# Fitting a nanobody to O-succinylbenzoic acid-CoA ligase

A tryptophan, its broad ring offered up from a strand, is the most distinctive residue of this site on O-succinylbenzoic acid-CoA ligase from Staphylococcus. The binder is a nanobody. All structures and binding outcomes here are computed rather than measured, and they may be mistaken.

Target sequence: MVGENIYPYQIESIAKQYTTIEDALCIGIKDDVWGEVPCLYYVAQEEIQELDLKDYLEQHLAKYKVPKVYRRVQALPYTSTGKLQRNQFKS

Starting nanobody: QVQLQESGGGLVQAGGSLRLSCAASGSLDGIIAMGWYRQAPGKQRELVAAINFDGITAYANSVKGRFTISRDNAANTVYLQMNSLKPEDTAVYYCNVKRVVSIGRTRDYWGQGTQVTVSS

This is the structural model for those sequences.
């Protein structure tokens, strides 16, 4: 088995089981001061309180895996063939 | 959209103390860090202190041991306790928020500033 660290996919899968979340993406943002900042982006009709979502994820993930930064978005960037475009966030 | 309201500035004698407050409102999901910068006339705006999503702090060397940043996450408010003030600390102090605004992108938001004047 060769590949990427798969626990971002674990976080996304668990987040999508939250009743109001339609889709989710967990990736990091590089910051010159704070290093790599893990962020959970989620698609939902309304913003979810960060504490509620964090508490939910803590029930299903080891504490160190739980993201600290949460951002609601309107859509995730899929290709026309339905693939999630994770690579566009590396530049 | 993030709005920042600073308070607590003023005139103080050298050796004195001030406490700055900054309350954030508006769209507050995705905050990476909150903090304080300062700018004296004719100088570049410089970091004073910041606190991130994990509560880790960063300080300018010139204020270490004298200034303390803290954050009230429930109130979305950041505080700067400024002790042992020196005339060199005289500046306009700006509250700053760094926030994720879209996937992979951040933005800095700024308050209008509050004047701190330290007389000798």
């Amino acid at each position: 088995m060769v590949g990427e660290n798969i626990y971002p996919y674990q976080i996304e899968s668990i987040a999508k089981q939250y009743t109001t979340i339609e889709d989710a993406l967990c990736i990091g943002i590089k910051d010159d001061v704070w290093g790599e900042v893990p962020c959970l982006y989620y698609v939902a009709q309304e913003e979810i309180q960060e504490l509620d979502l964090k508490d939910y994820l803590e029930q299903h993930l080891a504490k160190y895996k739980v993201p600290k930064v949460y951002r609601r978005v309107q859509a995730l960037p899929y290709t026309s063939t339905g693939k999630l475009q994770r690579n566009q966030f590396k530049s | 959209q993030v709005q920042l309201q600073e308070s607590g500035g003023g005139l103080v004698q050298a050796g004195g103390s001030l406490r700055l407050s900054c309350a954030a409102s508006g769209s507050l999901d995705g905050i990476i860090a909150m903090g304080w910068y300062r700018q004296a006339p004719g100088k570049q705006r410089e970091l004073v202190a910041a606190i991130n999503f994990d509560g880790i702090t960063a300080y300018a060397n010139s204020v270490k041991g004298r200034f303390t940043i803290s954050r009230d996450n429930a109130a979305n408010t950041v505080y700067l306790q400024m002790n042992s003030l020196k005339p060199e600390d005289t500046a306009v102090y700006y509250c700053n928020v760094k926030r994720v605004v879209s996937i992979g992108r951040t933005r800095d938001y700024w308050g209008q500033g509050t004047q701190v004047t330290v007389s000798s």

Numbering runs sequentially along each chain, not by an antibody scheme. Each step mutates the working design, meaning the best nanobody so far, whose binding loops are CDR1, CDR2 and CDR3.

## Step 1

What happens to binding with asparagine 52 to lysine and isoleucine 103 to valine?

Prediction: It likely goes down, so neither mutation is kept. In CDR3, Ile103 rests against the target's Leu25, Tyr41, Val73, Leu76 and Phe89. The shorter valine keeps Tyr41 and Phe89 and adds Pro77, but loses the others. In CDR2, Lys52 still meets target Trp34, while nearby Asp54 loses its salt bridge to target Lys68. Either loss could matter.

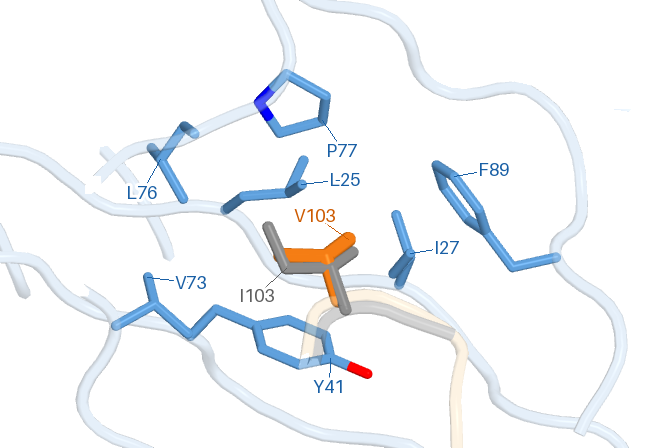
Isoleucine 103 to valine near target Leu25, Tyr41 and Phe89, with the old side chain gray, the new one orange and target residues blue. Here and below, any dashes link polar atoms that lie close in one sampled model; the text follows the consensus of the predictions, so the two can differ.

## Step 2

Is the variant with isoleucine 56 to valine and arginine 99 to tyrosine worse at binding than the working design?

Prediction: Yes, it is worse, and it is set aside. Val56 still touches target Trp34, and Tyr99 lies against target Arg71, removing a close pairing of positive charges. These contacts do not explain the decline.

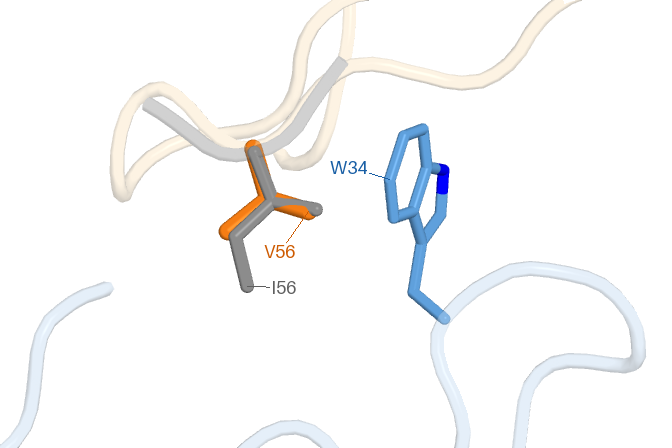
Isoleucine 56 to valine beside target Trp34.

## Step 3

Would isoleucine 32 to leucine and isoleucine 103 to aspartate hurt the binder's grip?

Prediction: Yes, they would weaken it greatly, and both are dropped. Ile32 in CDR1 normally touches target Val37, and Ile103 occupies a hydrophobic patch. The variant cannot be placed reliably. Burying a charge in that patch is a plausible cause, though the leucine may contribute.

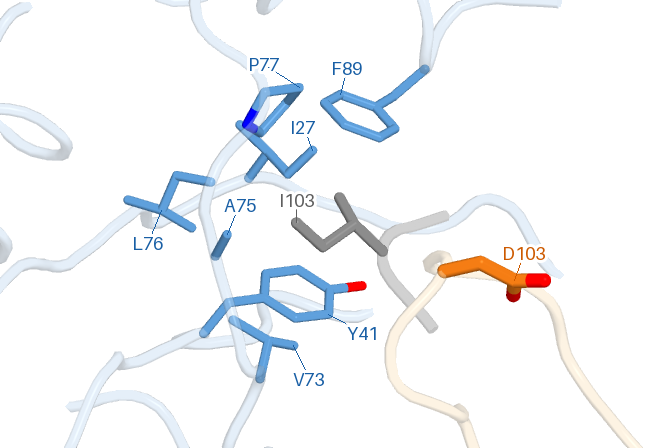
Isoleucine 103 to aspartate, laid onto the earlier design's pose, near target Tyr41, Val73 and Phe89.

## Step 4

How does binding respond to alanine 50 to tyrosine and lysine 98 to arginine?

Prediction: It likely falls, so the working design stands. Arg98 turns simple contact with target Asp31 into salt bridges with Asp31 and Asp32, but binder Thr106 leaves target Ile29. Tyr50 touches target Trp34 as alanine does, and its bulk may fit less comfortably.

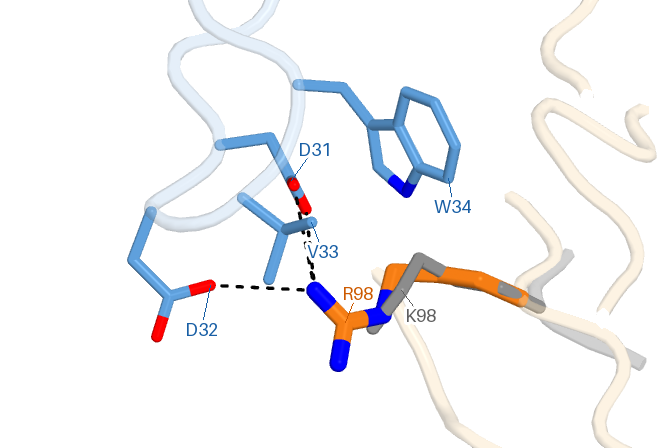
Lysine 98 to arginine near target Asp31, Asp32 and Trp34.

## Step 5

Does the nanobody bind worse with valine 100 to leucine and glycine 104 to proline?

Prediction: No, it binds better, and both mutations carry forward. Leu100 retains valine's contacts with target Ile29, Tyr41 and Arg71 and also reaches Cys39 and Val69. Pro104 trades a backbone hydrogen bond to target Tyr41 for contact with Phe89. Fuller packing and a stiffer CDR3 may outweigh contacts lost by binder Ile103 and Thr106.

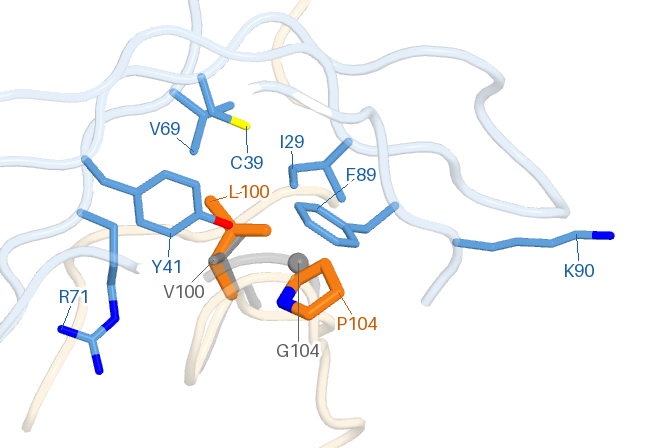
Valine 100 to leucine and glycine 104 to proline among target Cys39, Tyr41, Val69 and Phe89.

## Step 6

Would lysine 98 to tyrosine and proline 104 to arginine loosen the binder's hold?

Prediction: Yes, severely, so neither stays. In the working design, Lys98 forms a salt bridge with target Asp31 and Pro104 leans on target Phe89. The variant has no dependable pose, perhaps because it gives up both the matching charge and the rigid ring.

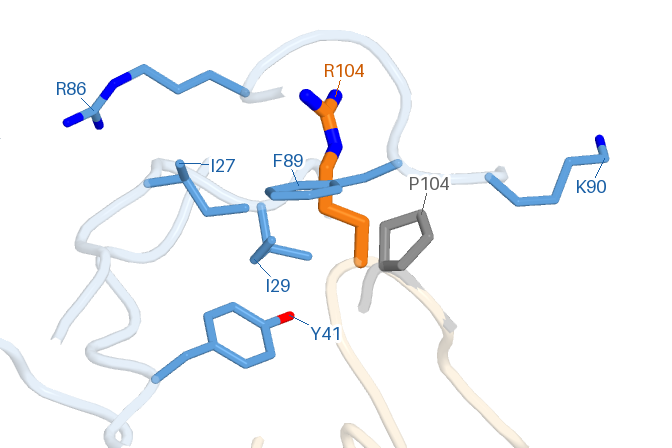
Proline 104 to arginine near target Ile27, Tyr41 and Phe89.

## Step 7

What becomes of binding with aspartate 29 to lysine and arginine 99 to lysine?

Prediction: It likely drops sharply, and the pair is discarded. Asp29 in CDR1 makes a salt bridge with target Arg71 and a hydrogen bond to the Arg72 backbone. The new contacts are uncertain, but reversing this charge while position 99 stays positive could repel Arg71.

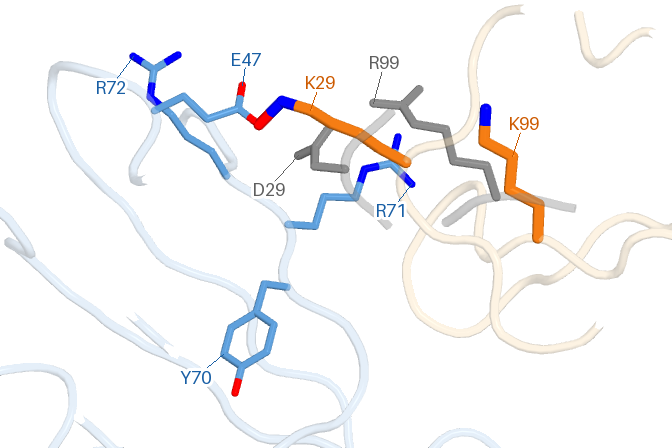
Aspartate 29 to lysine and arginine 99 to lysine around target Glu47, Arg71 and Arg72.

## Step 8

Is binding poorer with isoleucine 31 to valine and aspartate 54 to glutamate?

Prediction: Yes, it is poorer, and the working design is unchanged. Either residue at 31 only grazes target Val69. Glu54 still touches target Lys68 but lacks aspartate's salt bridge, suggesting that length matters here as well as charge.

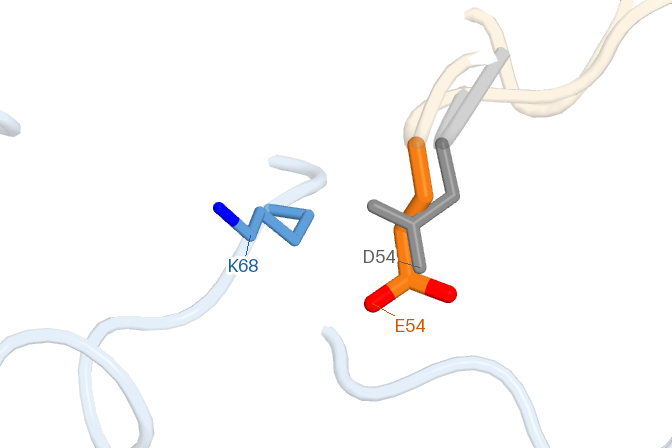
Aspartate 54 to glutamate beside target Lys68.

## Step 9

Would phenylalanine 53 to tyrosine and arginine 105 to serine hurt binding?

Prediction: No, they would improve it, and both join the working design. Tyr53 keeps an aromatic ring against target Val37, Lys68 and Val69, though it loses Pro38. Neither residue at 105 holds a consistent target contact. The contacts leave this gain unexplained.

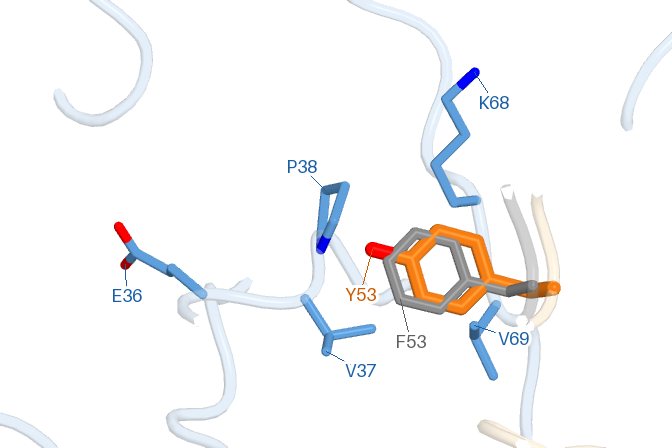
Phenylalanine 53 to tyrosine near target Val37, Lys68 and Val69.

## Step 10

What do aspartate 29 to tyrosine and isoleucine 103 to alanine do to binding?

Prediction: They likely reduce it, and neither is retained. Tyr29 stays against target Glu47 but forfeits the links to Arg71 and Arg72. Ala103 loses target Leu25 and only brushes Tyr41 and Phe89. Both polar anchoring and hydrophobic coverage appear to suffer.

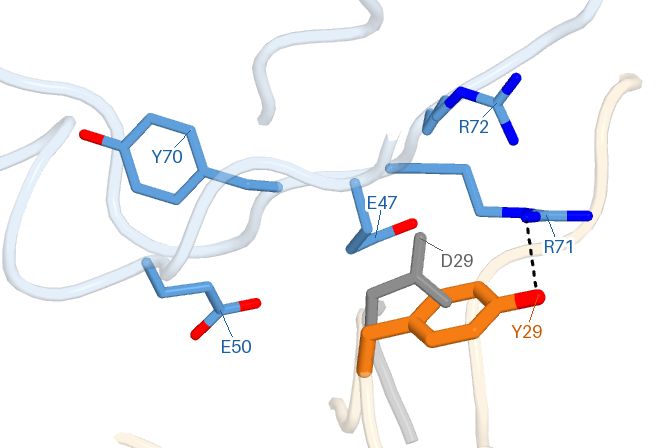
Aspartate 29 to tyrosine near target Glu47, Arg71 and Arg72.

## Step 11

Is the variant with glycine 30 to lysine and isoleucine 31 to arginine a weaker binder?

Prediction: Yes, far weaker, and it is dropped. Gly30 hydrogen-bonds to target Tyr70, backbone to backbone, while Ile31 hardly reaches target Val69. No trustworthy arrangement emerges for the variant. Long, charged side chains may disturb this close approach of CDR1.

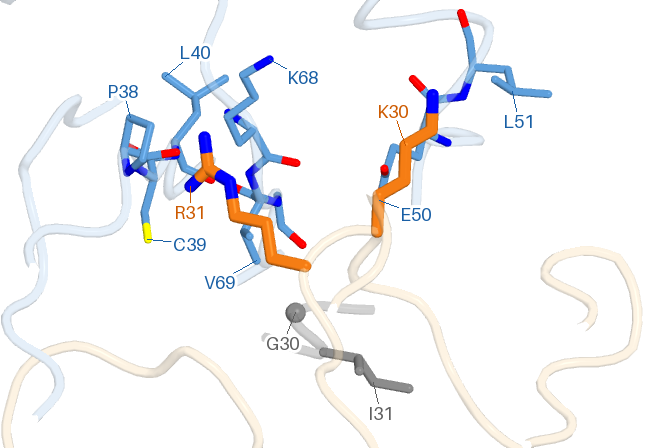
Glycine 30 to lysine and isoleucine 31 to arginine, laid onto the earlier design's pose, near target Val69 and Tyr70.

## Step 12

Would aspartate 29 to tryptophan, isoleucine 31 to valine and alanine 50 to leucine weaken the grip?

Prediction: Yes, by a large margin, so none is kept. The mutations remove the acid paired with target Arg71, trim a marginal contact with Val69 and add bulk beside Trp34. With the variant's position unresolved, lost charge pairing and crowding are only possible explanations.

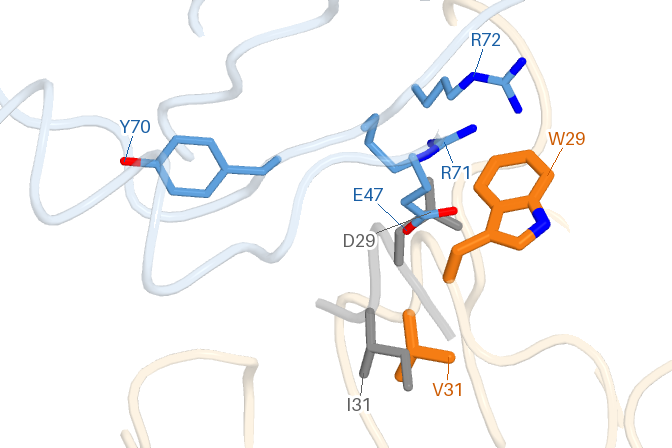
Aspartate 29 to tryptophan and isoleucine 31 to valine near target Glu47, Tyr70 and Arg71.

## Step 13

What happens to binding with leucine 100 to isoleucine and proline 104 to glycine?

Prediction: It likely falls steeply, so leucine and proline stay. Ile100 loses target Ile29 while keeping leucine's other partners. Gly104 regains the backbone hydrogen bond to target Tyr41 but leaves Phe89. That bond seemingly cannot make up for thinner packing and a more flexible loop.

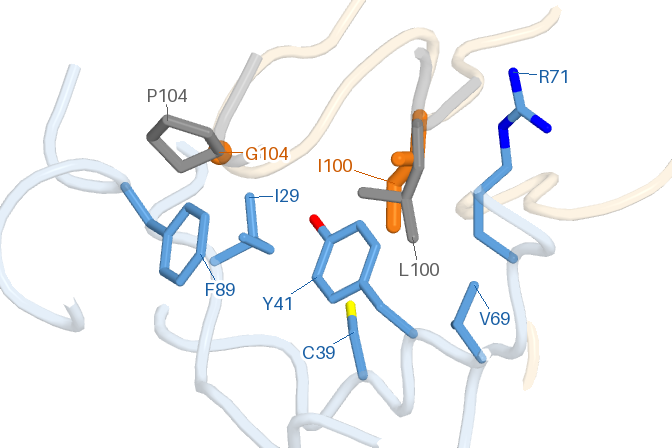
Leucine 100 to isoleucine and proline 104 to glycine among target Ile29, Tyr41 and Phe89.

## Step 14

Is binding worse with lysine 98 to histidine and leucine 100 to isoleucine?

Prediction: Yes, much worse, and both are set aside. The nanobody shifts on the target. His98 exchanges the salt bridge to target Asp31 for contacts with Gly28, Lys30 and Glu36. Ile100 only skims target Leu25, Ile27 and Pro77, and binder Ile103 and Pro104 both leave target Phe89. The original pair probably helps seat CDR3.

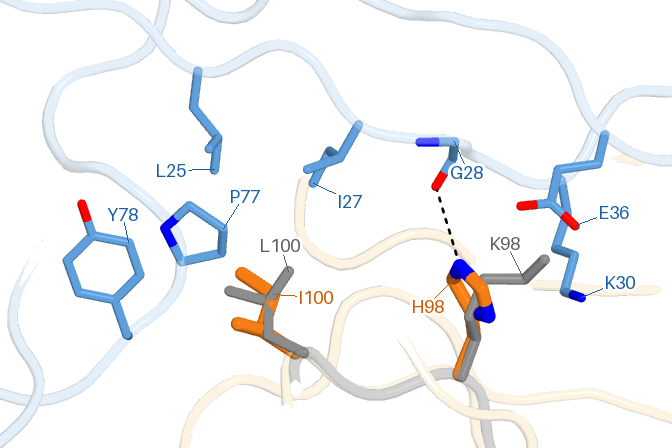
Leucine 100 to isoleucine and lysine 98 to histidine, with the old binder laid onto the new pose, near target Ile27, Lys30 and Glu36.

## Step 15

Would asparagine 52 to aspartate, tyrosine 53 to phenylalanine and proline 104 to phenylalanine hurt the binder's hold?

Prediction: Yes, greatly, and the working design stands. Asp52 keeps target Trp34 and gains a salt bridge to Lys68, but Phe53 leaves the target's Val37, Lys68 and Val69. Phe104 meets target Ile27, Arg86, Asn87 and Gln88 instead of Phe89. Phenylalanine sits on the Val37 patch in earlier designs, so its displacement probably reflects the accompanying mutations.

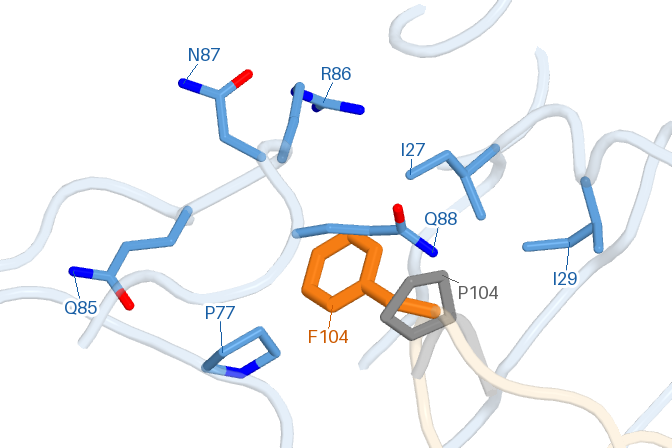
Proline 104 to phenylalanine near target Ile27, Arg86, Asn87 and Gln88.

## Step 16

How does binding respond to valine 101 to alanine, serine 102 to glutamate and threonine 106 to valine?

Prediction: It likely goes up, and all three carry forward. Where serine merely grazes target Tyr41, Glu102 forms a salt bridge with target Arg71. The backbone hydrogen bond at 101 switches from Arg71 to Tyr41, and position 106 remains peripheral.

Binder Ile103 gives up packing against target Leu25 and Tyr41 but gains a backbone hydrogen bond to Tyr41, while Pro104 adds target Ile27 and Tyr41. Both the charge pairing and the resettled loop may help.

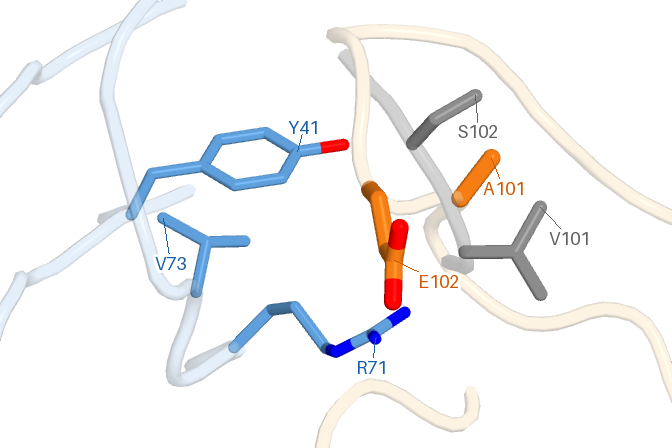
Valine 101 to alanine and serine 102 to glutamate near target Tyr41, Arg71 and Val73.

## Step 17

Does the nanobody bind worse with tyrosine 53 to phenylalanine, glutamate 102 to serine and proline 104 to glycine?

Prediction: Yes, far worse, so none is adopted. Phe53 keeps tyrosine's partners, which points toward CDR3 as the cause. Ser102 loses the salt bridge to target Arg71. Gly104 gives up proline's close fit against target Ile27, Tyr41, Pro77 and Phe89, along with a backbone hydrogen bond to Phe89.

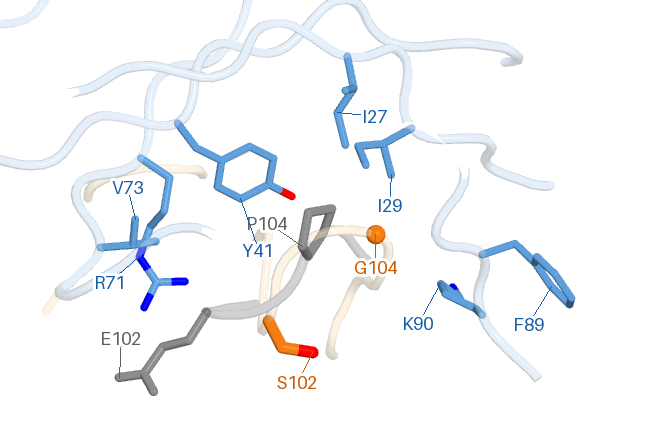
Proline 104 to glycine and glutamate 102 to serine near target Tyr41, Arg71 and Phe89.

## Step 18

Would lysine 98 to arginine and serine 105 to glutamate hurt binding?

Prediction: Yes, they would weaken it, and both are dropped. Arg98 preserves the salt bridge to target Asp31 but not lysine's packing. Glu105 loses the contact serine now makes with target Phe89. Binder Glu102 also parts from target Arg71, and the backbone hydrogen bonds to target Tyr41 disappear, suggesting that CDR3 slips toward its earlier arrangement.

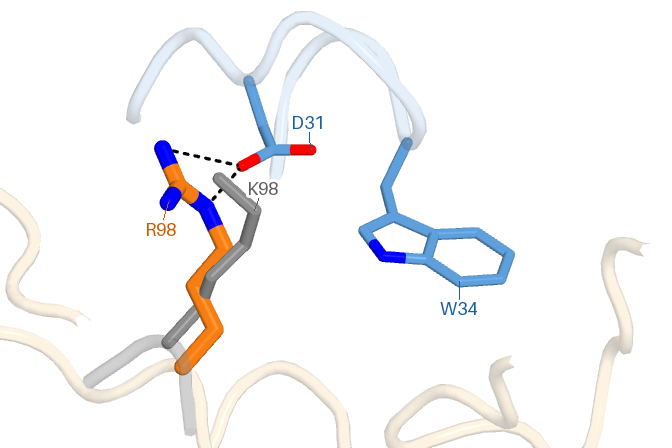
Lysine 98 to arginine beside target Asp31 and Trp34.

## Step 19

What happens to binding with glycine 30 to lysine and isoleucine 32 to valine?

Prediction: It likely declines sharply, and neither is kept. Lys30 gains a salt bridge to target Glu47 and touches Arg71, while Val32 sits more firmly on target Val37. However, the backbone hydrogen bond to target Tyr70 is gone, as is binder Asp29's salt bridge to Arg71. The new contacts apparently displace more valuable ones.

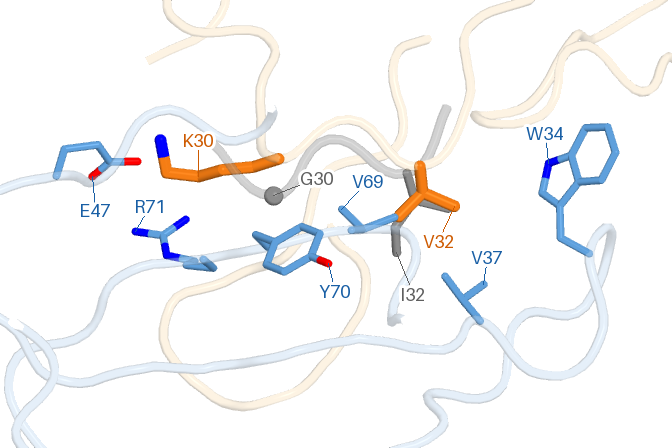
Glycine 30 to lysine and isoleucine 32 to valine near target Val37, Glu47, Tyr70 and Arg71.

## What does this target want from a binder?

The best design is the one from step 16, predicted to bind far better than the start. Its mutations give it Tyr53, Leu100, Ala101, Glu102, Pro104, Ser105 and Val106.

Final nanobody: QVQLQESGGGLVQAGGSLRLSCAASGSLDGIIAMGWYRQAPGKQRELVAAINYDGITAYANSVKGRFTISRDNAANTVYLQMNSLKPEDTAVYYCNVKRLAEIPSVRDYWGQGTQVTVSS

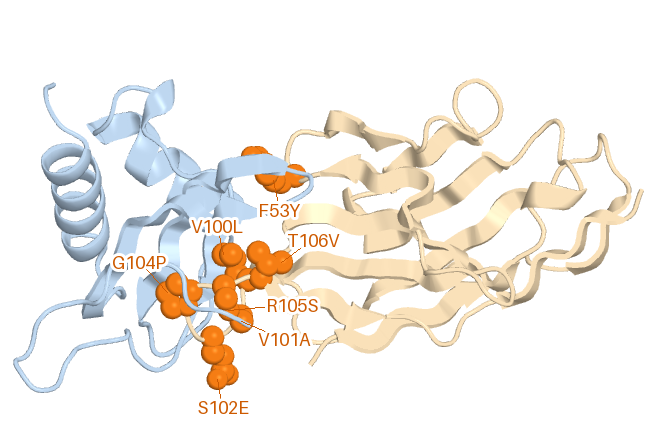
The whole final complex, with the target pale blue, the binder pale orange and side chains that differ from the start as orange spheres.

In CDR3, the predictions favor leucine at 100, reaching target Ile29, Cys39, Tyr41 and Val69, and proline at 104, against target Ile27, Tyr41, Pro77 and Phe89. They also favor small residues at 101 and 105 and a full-sized hydrophobic one at 103.

Around target Trp34, the favored design keeps Ala33, Ala50, Asn52, Ile56 and Ala58, with an aromatic ring at 53 covering the neighboring patch. Its charges complement the target's: Asp29 and Glu102 pair with target Arg71, Asp54 with target Lys68, and Lys98 with target Asp31. Glycine at 30 lets the backbone meet target Tyr70.

Because the mutations come in groups, each single preference is an inference. Taken together, the predictions argue against lysine at 29 or 30, extra bulk at 50, a smaller or charged residue at 103, and replacing Lys98, Leu100 or Pro104. They favor a new salt bridge only where the existing anchors survive.